Researcher: The nanobody covers a mostly helical surface of a bacteriocin immunity protein from Collimonas, with hydrophobic side chains flanked by charged ones.

The target sequence is: MSTQLEKISIDAYFKKIETLSALSLYGQNVKIATHHIVKDVCEFAKNNANNPNTYLLALKEQLTAMANRTHPSMPGYKSTMEYAASLIVIHKL

The starting nanobody is: QVQLVESGGGLVQAGASLRLSCAASGSSYITYIIPAGWYRQAPGKQRELVAAILSEDGSANYADSVKGRFTISRDRAKNMVYLQMNSLKPEDTAVYYCNFVYRARGDPYQSWGQGTQVTVSS

Computed backbone of the complex, before any changes:
């Protein structure tokens, strides 16, 4: 998969998790859906990315950075980003 | 910054309909995130969620007390969110607030409007 297509797909998965983070502010329990999206992106990276660990690290870093920039008045938004990042495991080989 | 303005409230008799509107405006560096909602607060009560748009295709969730009577919708081109309120009851009397989540220059924010009063007389 091209570098440009990788960036597009990372952004698409980030936006899916961002939507769930926002939904948590409207009374939705998003943990199961967040887990499913992270499982899906891990499988996508394994099958399609040039380097799955580099791909997933880029997404994990975006989620972590967004959580760190999220004001405490939006705790569900922050914690959903943190949860998604925690589910992304980078295995060193 | 996003500015939110609610409108369409008023005094009506039980059984009537009202359509609330919420206009969002801001700088060109705003990215709106899909969920948006309407809340209400009656005197002496806590603010409660009334309706929320949950997905890009417009699927929505409603408080049990308003299901079948209220419909949330939006016009993406105009950055408008609406609440159609049918079969209004005195128990629907409250200040209604809209709420959006958005990114401004990459940072996430949640904004609230000033509210619009809905009063339903028996």
């Amino acid at each position: 998969m091209s570098t440009q297509l990788e960036k597009i797909s990372i952004d698409a998965y980030f936006k899916k998790i961002e939507t769930l983070s926002a939904l948590s502010l409207y009374g939705q329990n998003v943990k199961i859906a967040t887990h499913h999206i992270v499982k899906d992106v891990c499988e996508f990276a394994k099958n399609n990315a040039n380097n799955p660990n580099t791909y997933l690290l880029a997404l994990k870093e975006q989620l972590t950075a967004m959580a760190n920039r999220t004001h405490p008045s939006m705790p569900g938004y922050k914690s959903t980003m943190e949860y998604a990042a925690s589910l992304i495991v980078i295995h060193k080989l | 910054q996003v500015q939110l303005v609610e409108s369409g409230g008023g005094l009506v008799q039980a059984g009537a309909s009202l359509r609330l509107s919420c206009a969002a405006s801001g700088s060109s560096y705003i990215t709106y995130i899909i969920p948006a909602g309407w809340y209400r607060q009656a005197p002496g009560k806590q603010r409660e969620l009334v309706a929320a748009i949950l997905s890009e295709d417009g699927s929505a969730n409603y408080a049990d007390s308003v299901k079948g009577r209220f419909t949330i919708s939006r016009d993406r081109a105009k950055n408008m969110v609406y609440l159609q309120m049918n079969s209004l009851k005195p128990e629907d009397t409250a200040v209604y607030y809209c709420n959006f989540v958005y990114r401004a220059r990459g940072d996430p924010y949640q904004s609230w409007g000033q509210g619009t009063q809905v009063t339903v007389s028996s």

Modeller: The structures and binding changes we discuss are computed predictions, not observations. Numbering runs sequentially along each chain rather than following an antibody scheme. Each round mutates the nanobody and is compared with the baseline, the best design so far.

Researcher: What does Pro35Val do in CDR1? The proline rests against target Ala22, Leu23 and Tyr26.

Modeller: Predicted affinity rises sharply, and this becomes the baseline. Valine keeps those partners, while binder Ile34 gains target Glu18, Ala22 and Tyr77. Binder Ile33, Tyr39 and Leu54 each lose a contact. Removing proline's backbone constraint probably lets the loop settle with Ile34 against the target.

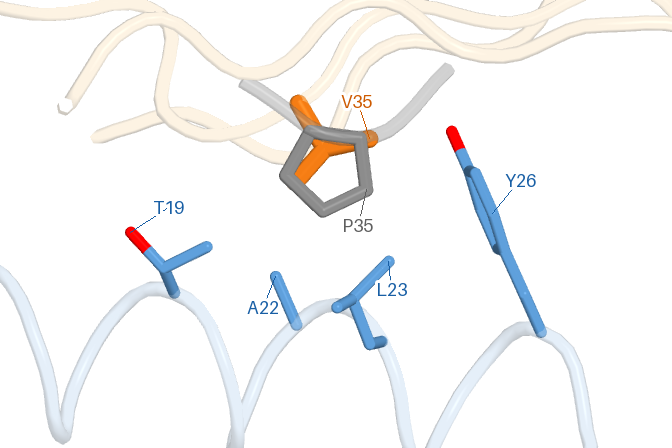
Pro35Val beside target Ala22, Leu23 and Tyr26, with the old side chain gray, the new one orange and target residues blue. Only one of the repeated predictions is pictured each time, with dashes for its possible hydrogen bonds; the text follows the consensus of the predictions, so the two can differ.

Researcher: And Ile34Leu, at the residue now touching target Glu18, Ala22 and Tyr77?

Modeller: It is predicted to weaken binding greatly, so Ile34 stays. Leucine keeps Glu18 and Ala22 but loses Tyr77, and a new hydrogen bond from binder Tyr32 to Glu18 doesn't compensate. Isoleucine branches closer to the backbone, a shape that seems to fit better here.

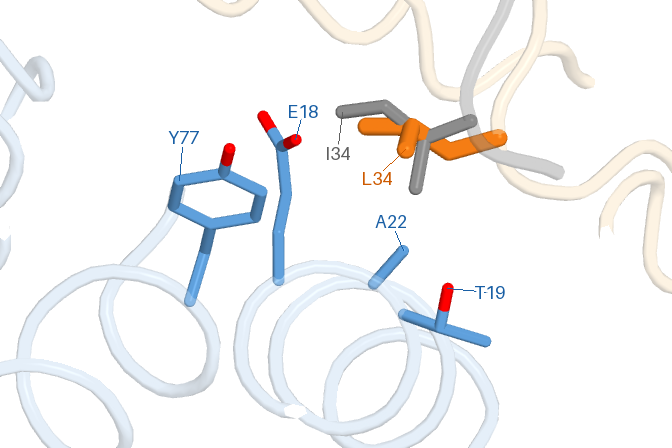
Ile34Leu near target Glu18, Ala22 and Tyr77.

Researcher: What about Ala104Gly in CDR3, where alanine has no lasting target contact?

Modeller: Predicted affinity is essentially unchanged, and the baseline stands. Glycine makes no contact either, so the methyl group appears dispensable.

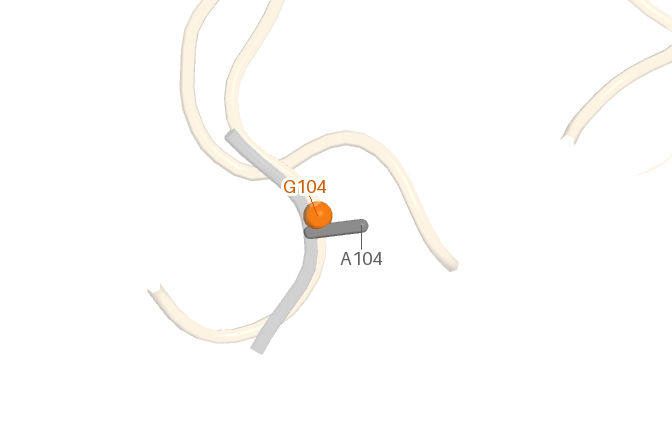
Ala104Gly, with no target residue close enough to draw.

Researcher: Binder Ser28 in CDR1 also sits clear of the target. How does Ser28Gly fare?

Modeller: It is expected to bind about as well, and is not kept. The position remains outside the interface.

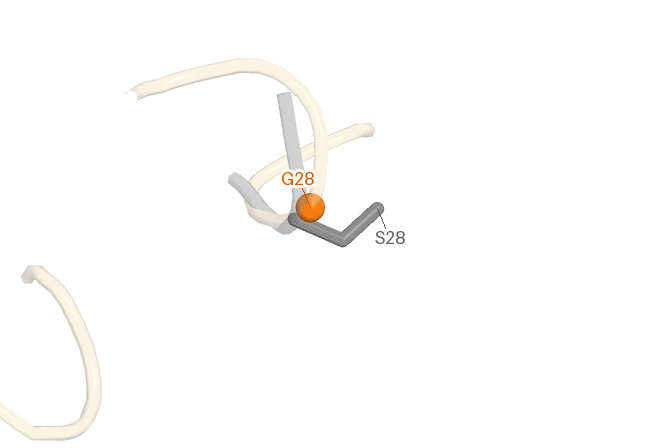
Ser28Gly, with no target residue in range.

Researcher: Take Gly106Ser with Pro108Ser in CDR3. The glycine's backbone hydrogen-bonds to target Arg69, and the proline lies against target Met66, Thr70 and Tyr77.

Modeller: The pair is predicted to impair binding severely and is dropped. Ser106 preserves the backbone bond. Ser108 touches and hydrogen-bonds to Tyr77 but loses Met66 and Thr70, and binder Val101 loses target Tyr26. Losing proline's nonpolar ring is a plausible cause, though neither mutation is isolated.

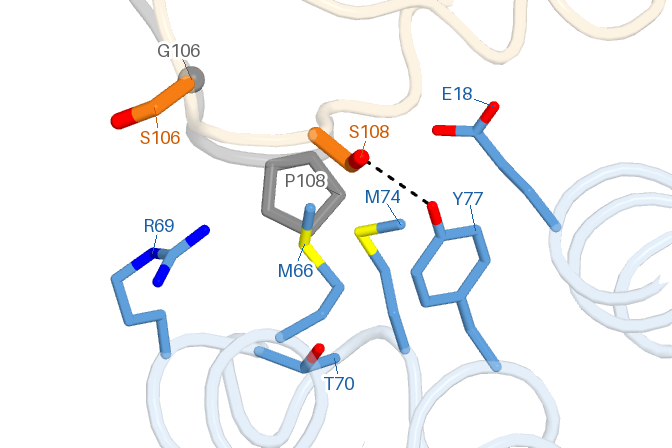
Gly106Ser and Pro108Ser near target Met66, Arg69, Thr70 and Tyr77.

Researcher: What if Gly106Tyr alone replaces that glycine bonded to target Arg69?

Modeller: Predicted binding holds level, so glycine stays. Tyrosine gives up the backbone hydrogen bond and leans on Arg69 instead, perhaps an even trade. There is apparently room for a large side chain.

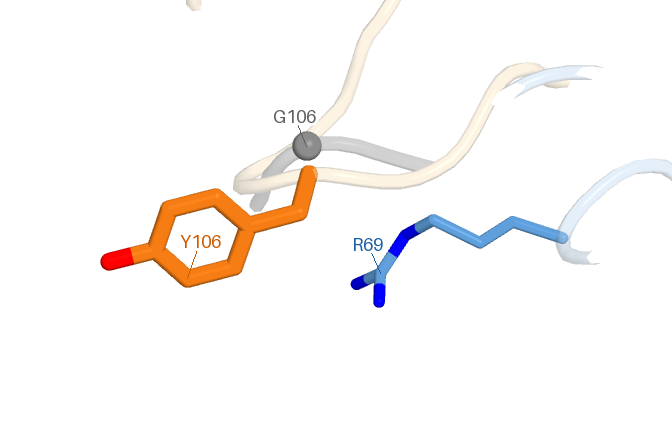
Gly106Tyr beside target Arg69.

Researcher: How about Asn61Leu in CDR2 with Asn99His in CDR3? Asn61 grazes target Gln28, while Asn99 contacts target Tyr26 and hydrogen-bonds to it through both backbone and side chain.

Modeller: No clear change in affinity is predicted, and neither is kept. Leucine sits more fully against Gln28. Histidine reproduces all the Tyr26 interactions, suggesting that another hydrogen-bonding side chain can serve here.

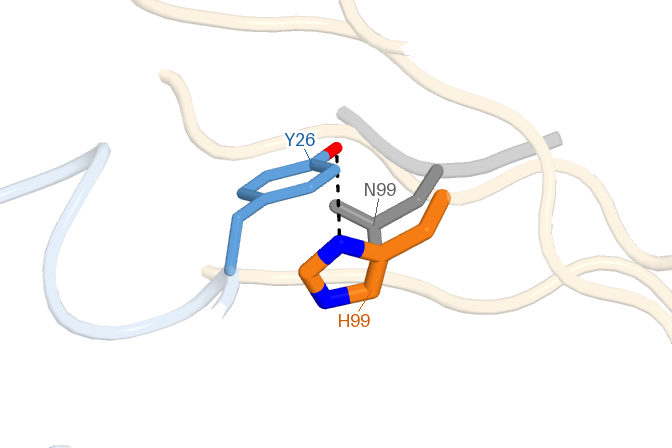
Asn99His beside target Tyr26.

Researcher: Binder Asp107 forms a salt bridge with target Arg69. What happens with Asp107Gly?

Modeller: Predicted affinity stays about the same, as does the baseline. Glycine only brushes Arg69, while binder Pro108 gains target Met74. Either the salt bridge contributes little, as is common for exposed ones, or the new contact offsets its loss.

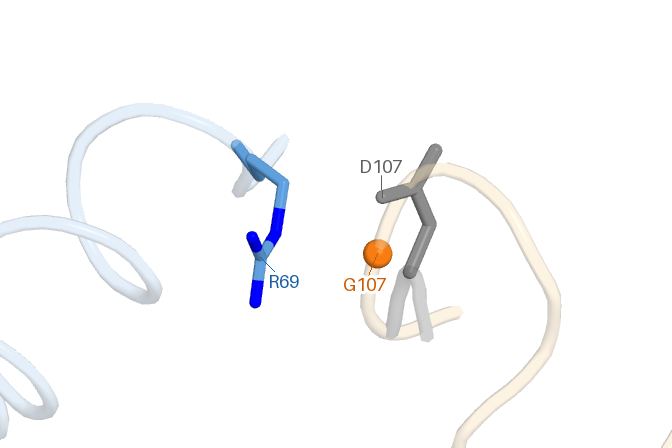
Asp107Gly beside target Arg69.

Researcher: Next comes Tyr32Gly in CDR1 with Arg105Ser in CDR3. The tyrosine lies against target Lys15, and the arginine skims target Arg69.

Modeller: This is expected to be a weaker binder, so it is set aside. Gly32 makes no steady contact, and binder Glu56 also loses Lys15. Ser105 still skims Arg69. The missing aromatic ring may be responsible, but the two effects aren't separated.

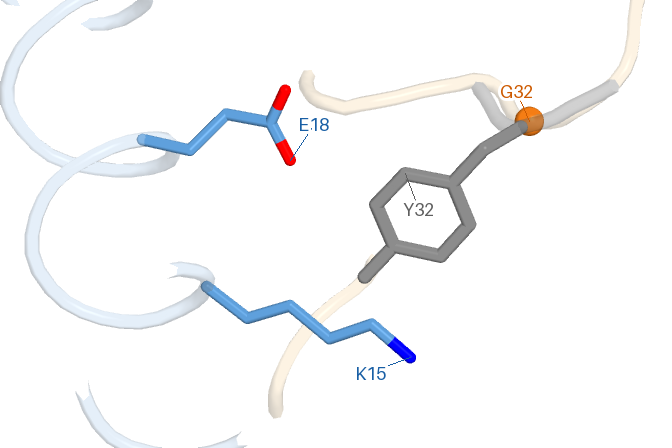
Tyr32Gly near target Lys15 and Glu18.

Researcher: And Tyr32Asp with Gly106Asp, replacing the ring on target Lys15 and the glycine bonded to target Arg69?

Modeller: Predicted affinity falls, and both are discarded. Asp32 has no lasting contact, and Asp106 loses the backbone bond, only grazing target Met66 and Arg69. Neither forms a salt bridge, so placing acids near positive charges seems insufficient.

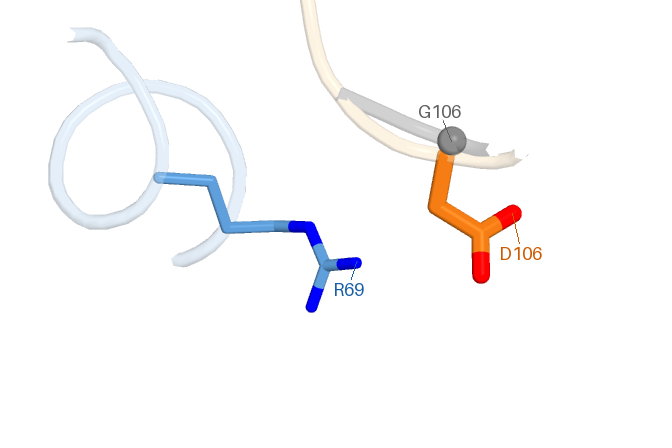
Gly106Asp beside target Arg69.

Researcher: What of Asn99Tyr with Asp107Pro? Asn99 has its two hydrogen bonds to target Tyr26, and Asp107 its salt bridge to target Arg69.

Modeller: They are predicted to weaken binding substantially and go no further. Tyr99 touches target Leu25 and Tyr26 but keeps only the backbone bond. Pro107 rests on Arg69 without a salt bridge. Despite some gains elsewhere, binder Val101 loses Tyr26 and Gly106 loses its Arg69 bond. Since glycine is tolerated at 107, bulk at 99 or proline's rigidity is a likelier cause than the lost charge.

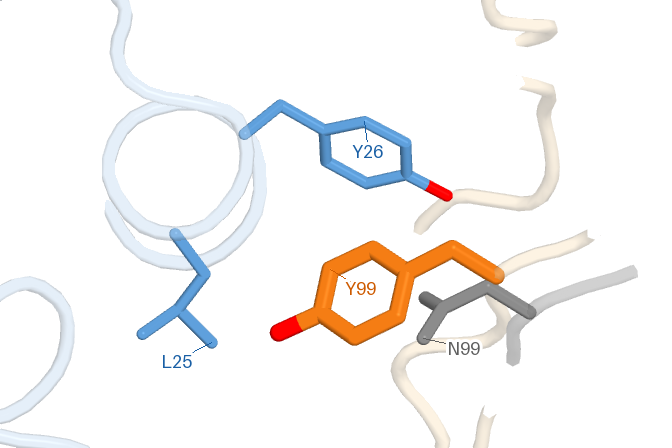
Asn99Tyr beside target Leu25 and Tyr26.

Researcher: Consider Arg105Ser with Tyr109Phe in CDR3, where the old residues just brush target Arg69 and Met74, respectively.

Modeller: Binding is predicted to be much the same, and the baseline is retained. Both contacts remain marginal. Seeing Arg105Ser tolerated here points toward Tyr32Gly as the cause of the earlier loss, without proving it.

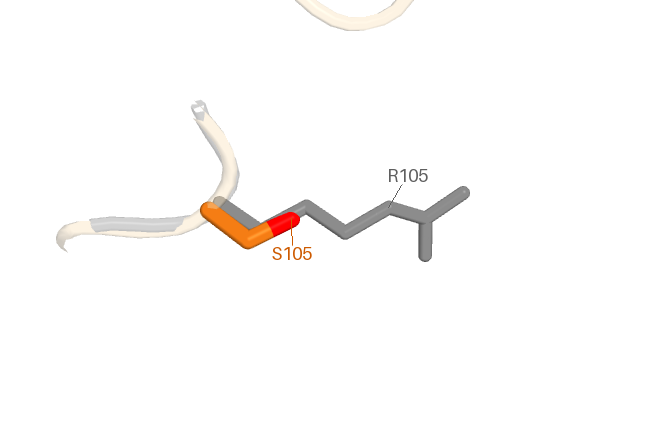
Arg105Ser, with no target residue near enough to show.

Researcher: Binder Val35 touches target Ala22, Leu23 and Tyr26. What does Val35Tyr do?

Modeller: It leaves predicted affinity about level, so valine stays. Tyrosine keeps Leu23 and Tyr26 but loses Ala22, while binder Gln110 trades contact with target Leu25 for a hydrogen bond to Tyr26. Tolerance of both sizes fits the idea that removing proline is what matters.

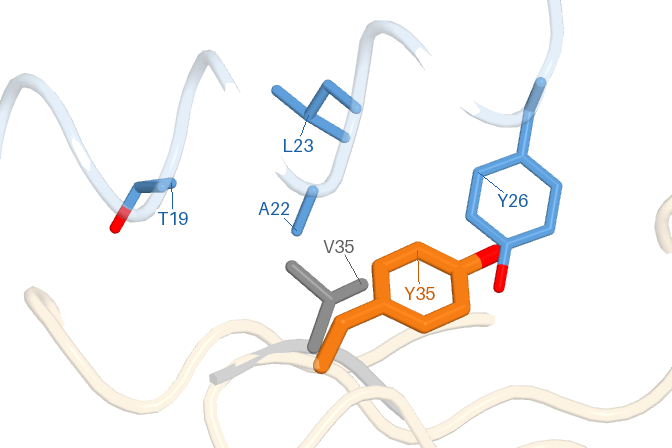
Val35Tyr beside target Ala22, Leu23 and Tyr26.

Researcher: How does Tyr32Lys fare with Gly106Asp? Again, the old contacts are target Lys15 and Arg69.

Modeller: The combination is predicted to impair binding and is not adopted. Lys32 forms a salt bridge with target Glu18 but sits near the like charge of Lys15, and Asp106 keeps the backbone bond this time. Glycine, aspartate and lysine at 32 all accompany losses, suggesting tyrosine is useful, though each comes with a second mutation.

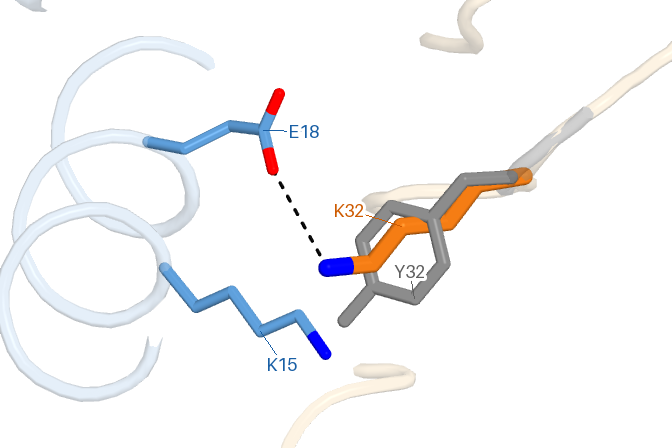
Tyr32Lys between target Lys15 and Glu18.

Researcher: What about Leu54Ile in CDR2 with Tyr109Ala? The leucine contacts target Thr19 and Leu23, and the tyrosine grazes target Met74.

Modeller: Together they are predicted to improve binding, and both enter the baseline. Each new residue keeps the same partners. Binder Tyr32 gains a hydrogen bond to target Glu18, while binder Glu56 loses its contacts with target Lys15 and Lys16, including a salt bridge. The contacts don't clearly explain the gain, and neither mutation alone can be credited.

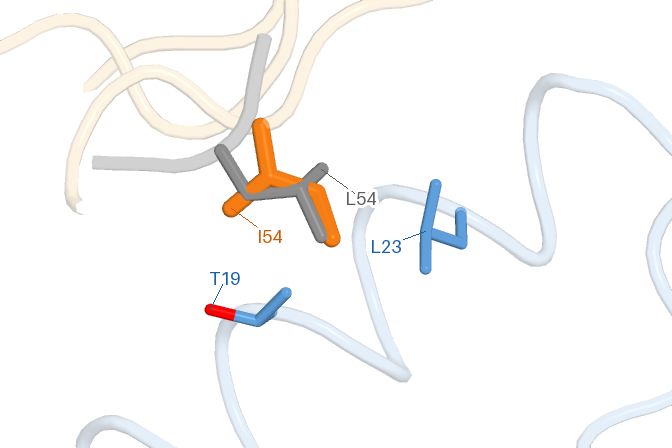
Leu54Ile beside target Thr19 and Leu23.

Researcher: And Ser59Gly in CDR2, where serine makes no steady target contact?

Modeller: Predicted affinity falls, so serine stays. Glycine makes no contact either, but binder Tyr32 loses its Glu18 bond, binder Arg103 approaches the like charge of target Lys15, and the Glu56 salt bridge returns. Added flexibility may shift the loops indirectly.

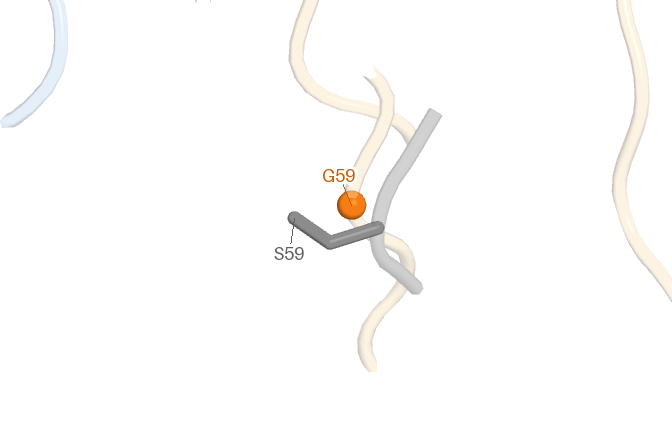
Ser59Gly, with no target residue close enough to draw.

Researcher: Now take Tyr32Trp with Val101Tyr in CDR3. Tyr32 touches and hydrogen-bonds to target Glu18, and Val101 contacts target Ala22, Leu25, Tyr26 and Tyr77.

Modeller: This is expected to be a far weaker binder, and the baseline stands. The complex can't be modelled with confidence, so no new contacts can be trusted. Crowding at the enclosed position 101 is plausible, but tryptophan could contribute too.

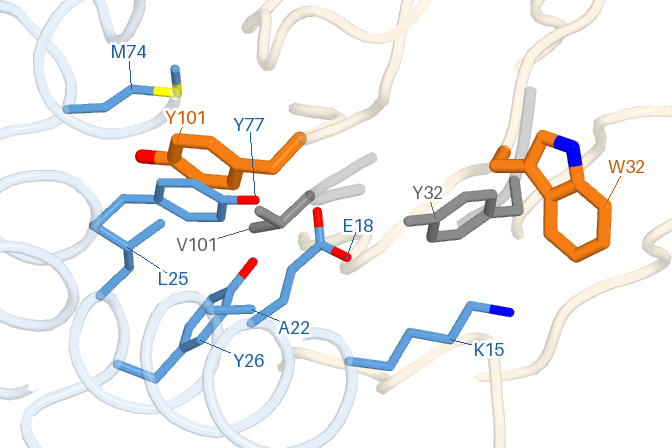
Tyr32Trp and Val101Tyr near target Glu18, Ala22, Leu25, Tyr26 and Tyr77.

Researcher: Which design is best overall?

Modeller: The one carrying Pro35Val, Leu54Ile and Tyr109Ala. It has a confidently modelled interface and is predicted to bind far more strongly than the start.

Its sequence is: QVQLVESGGGLVQAGASLRLSCAASGSSYITYIIVAGWYRQAPGKQRELVAAIISEDGSANYADSVKGRFTISRDRAKNMVYLQMNSLKPEDTAVYYCNFVYRARGDPAQSWGQGTQVTVSS

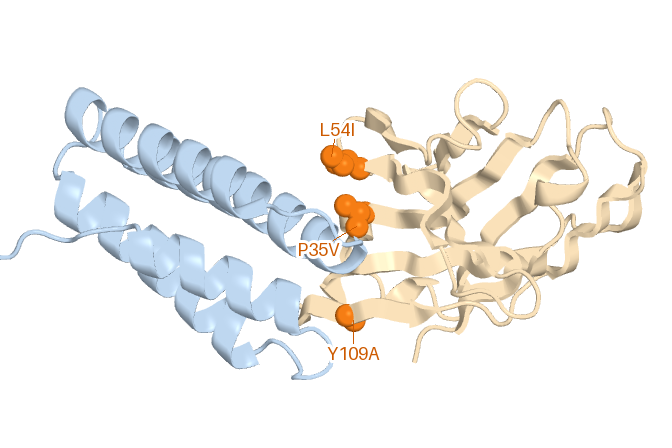
The final complex, with the target pale blue, the binder pale orange and side chains that differ from the start as orange spheres.

Researcher: So what does this target want from a binder?

Modeller: The predictions favor close nonpolar packing around target Ala22, Leu23, Tyr26 and Tyr77. On the binder, that means isoleucine at 34, valine or tyrosine at 35, and aliphatic residues at 54 and 101. Framework Tyr39 and Leu49, with CDR2 Ala52, help enclose target Tyr26, while asparagine or histidine at 99 hydrogen-bonds to it. Binder Pro108 covers target Met66, Thr70 and Tyr77, and binder Tyr32 and Arg103 engage target Glu18. Binder positions 28, 104, 106 and 107 tolerate at least some change, and the Arg69 salt bridge looks optional.

The predictions argue against proline at 35, leucine at 34 and glycine at 59. Less certainly, because these come from paired mutations, they disfavor replacing Tyr32 or Pro108 and putting tyrosine at 99 or 101.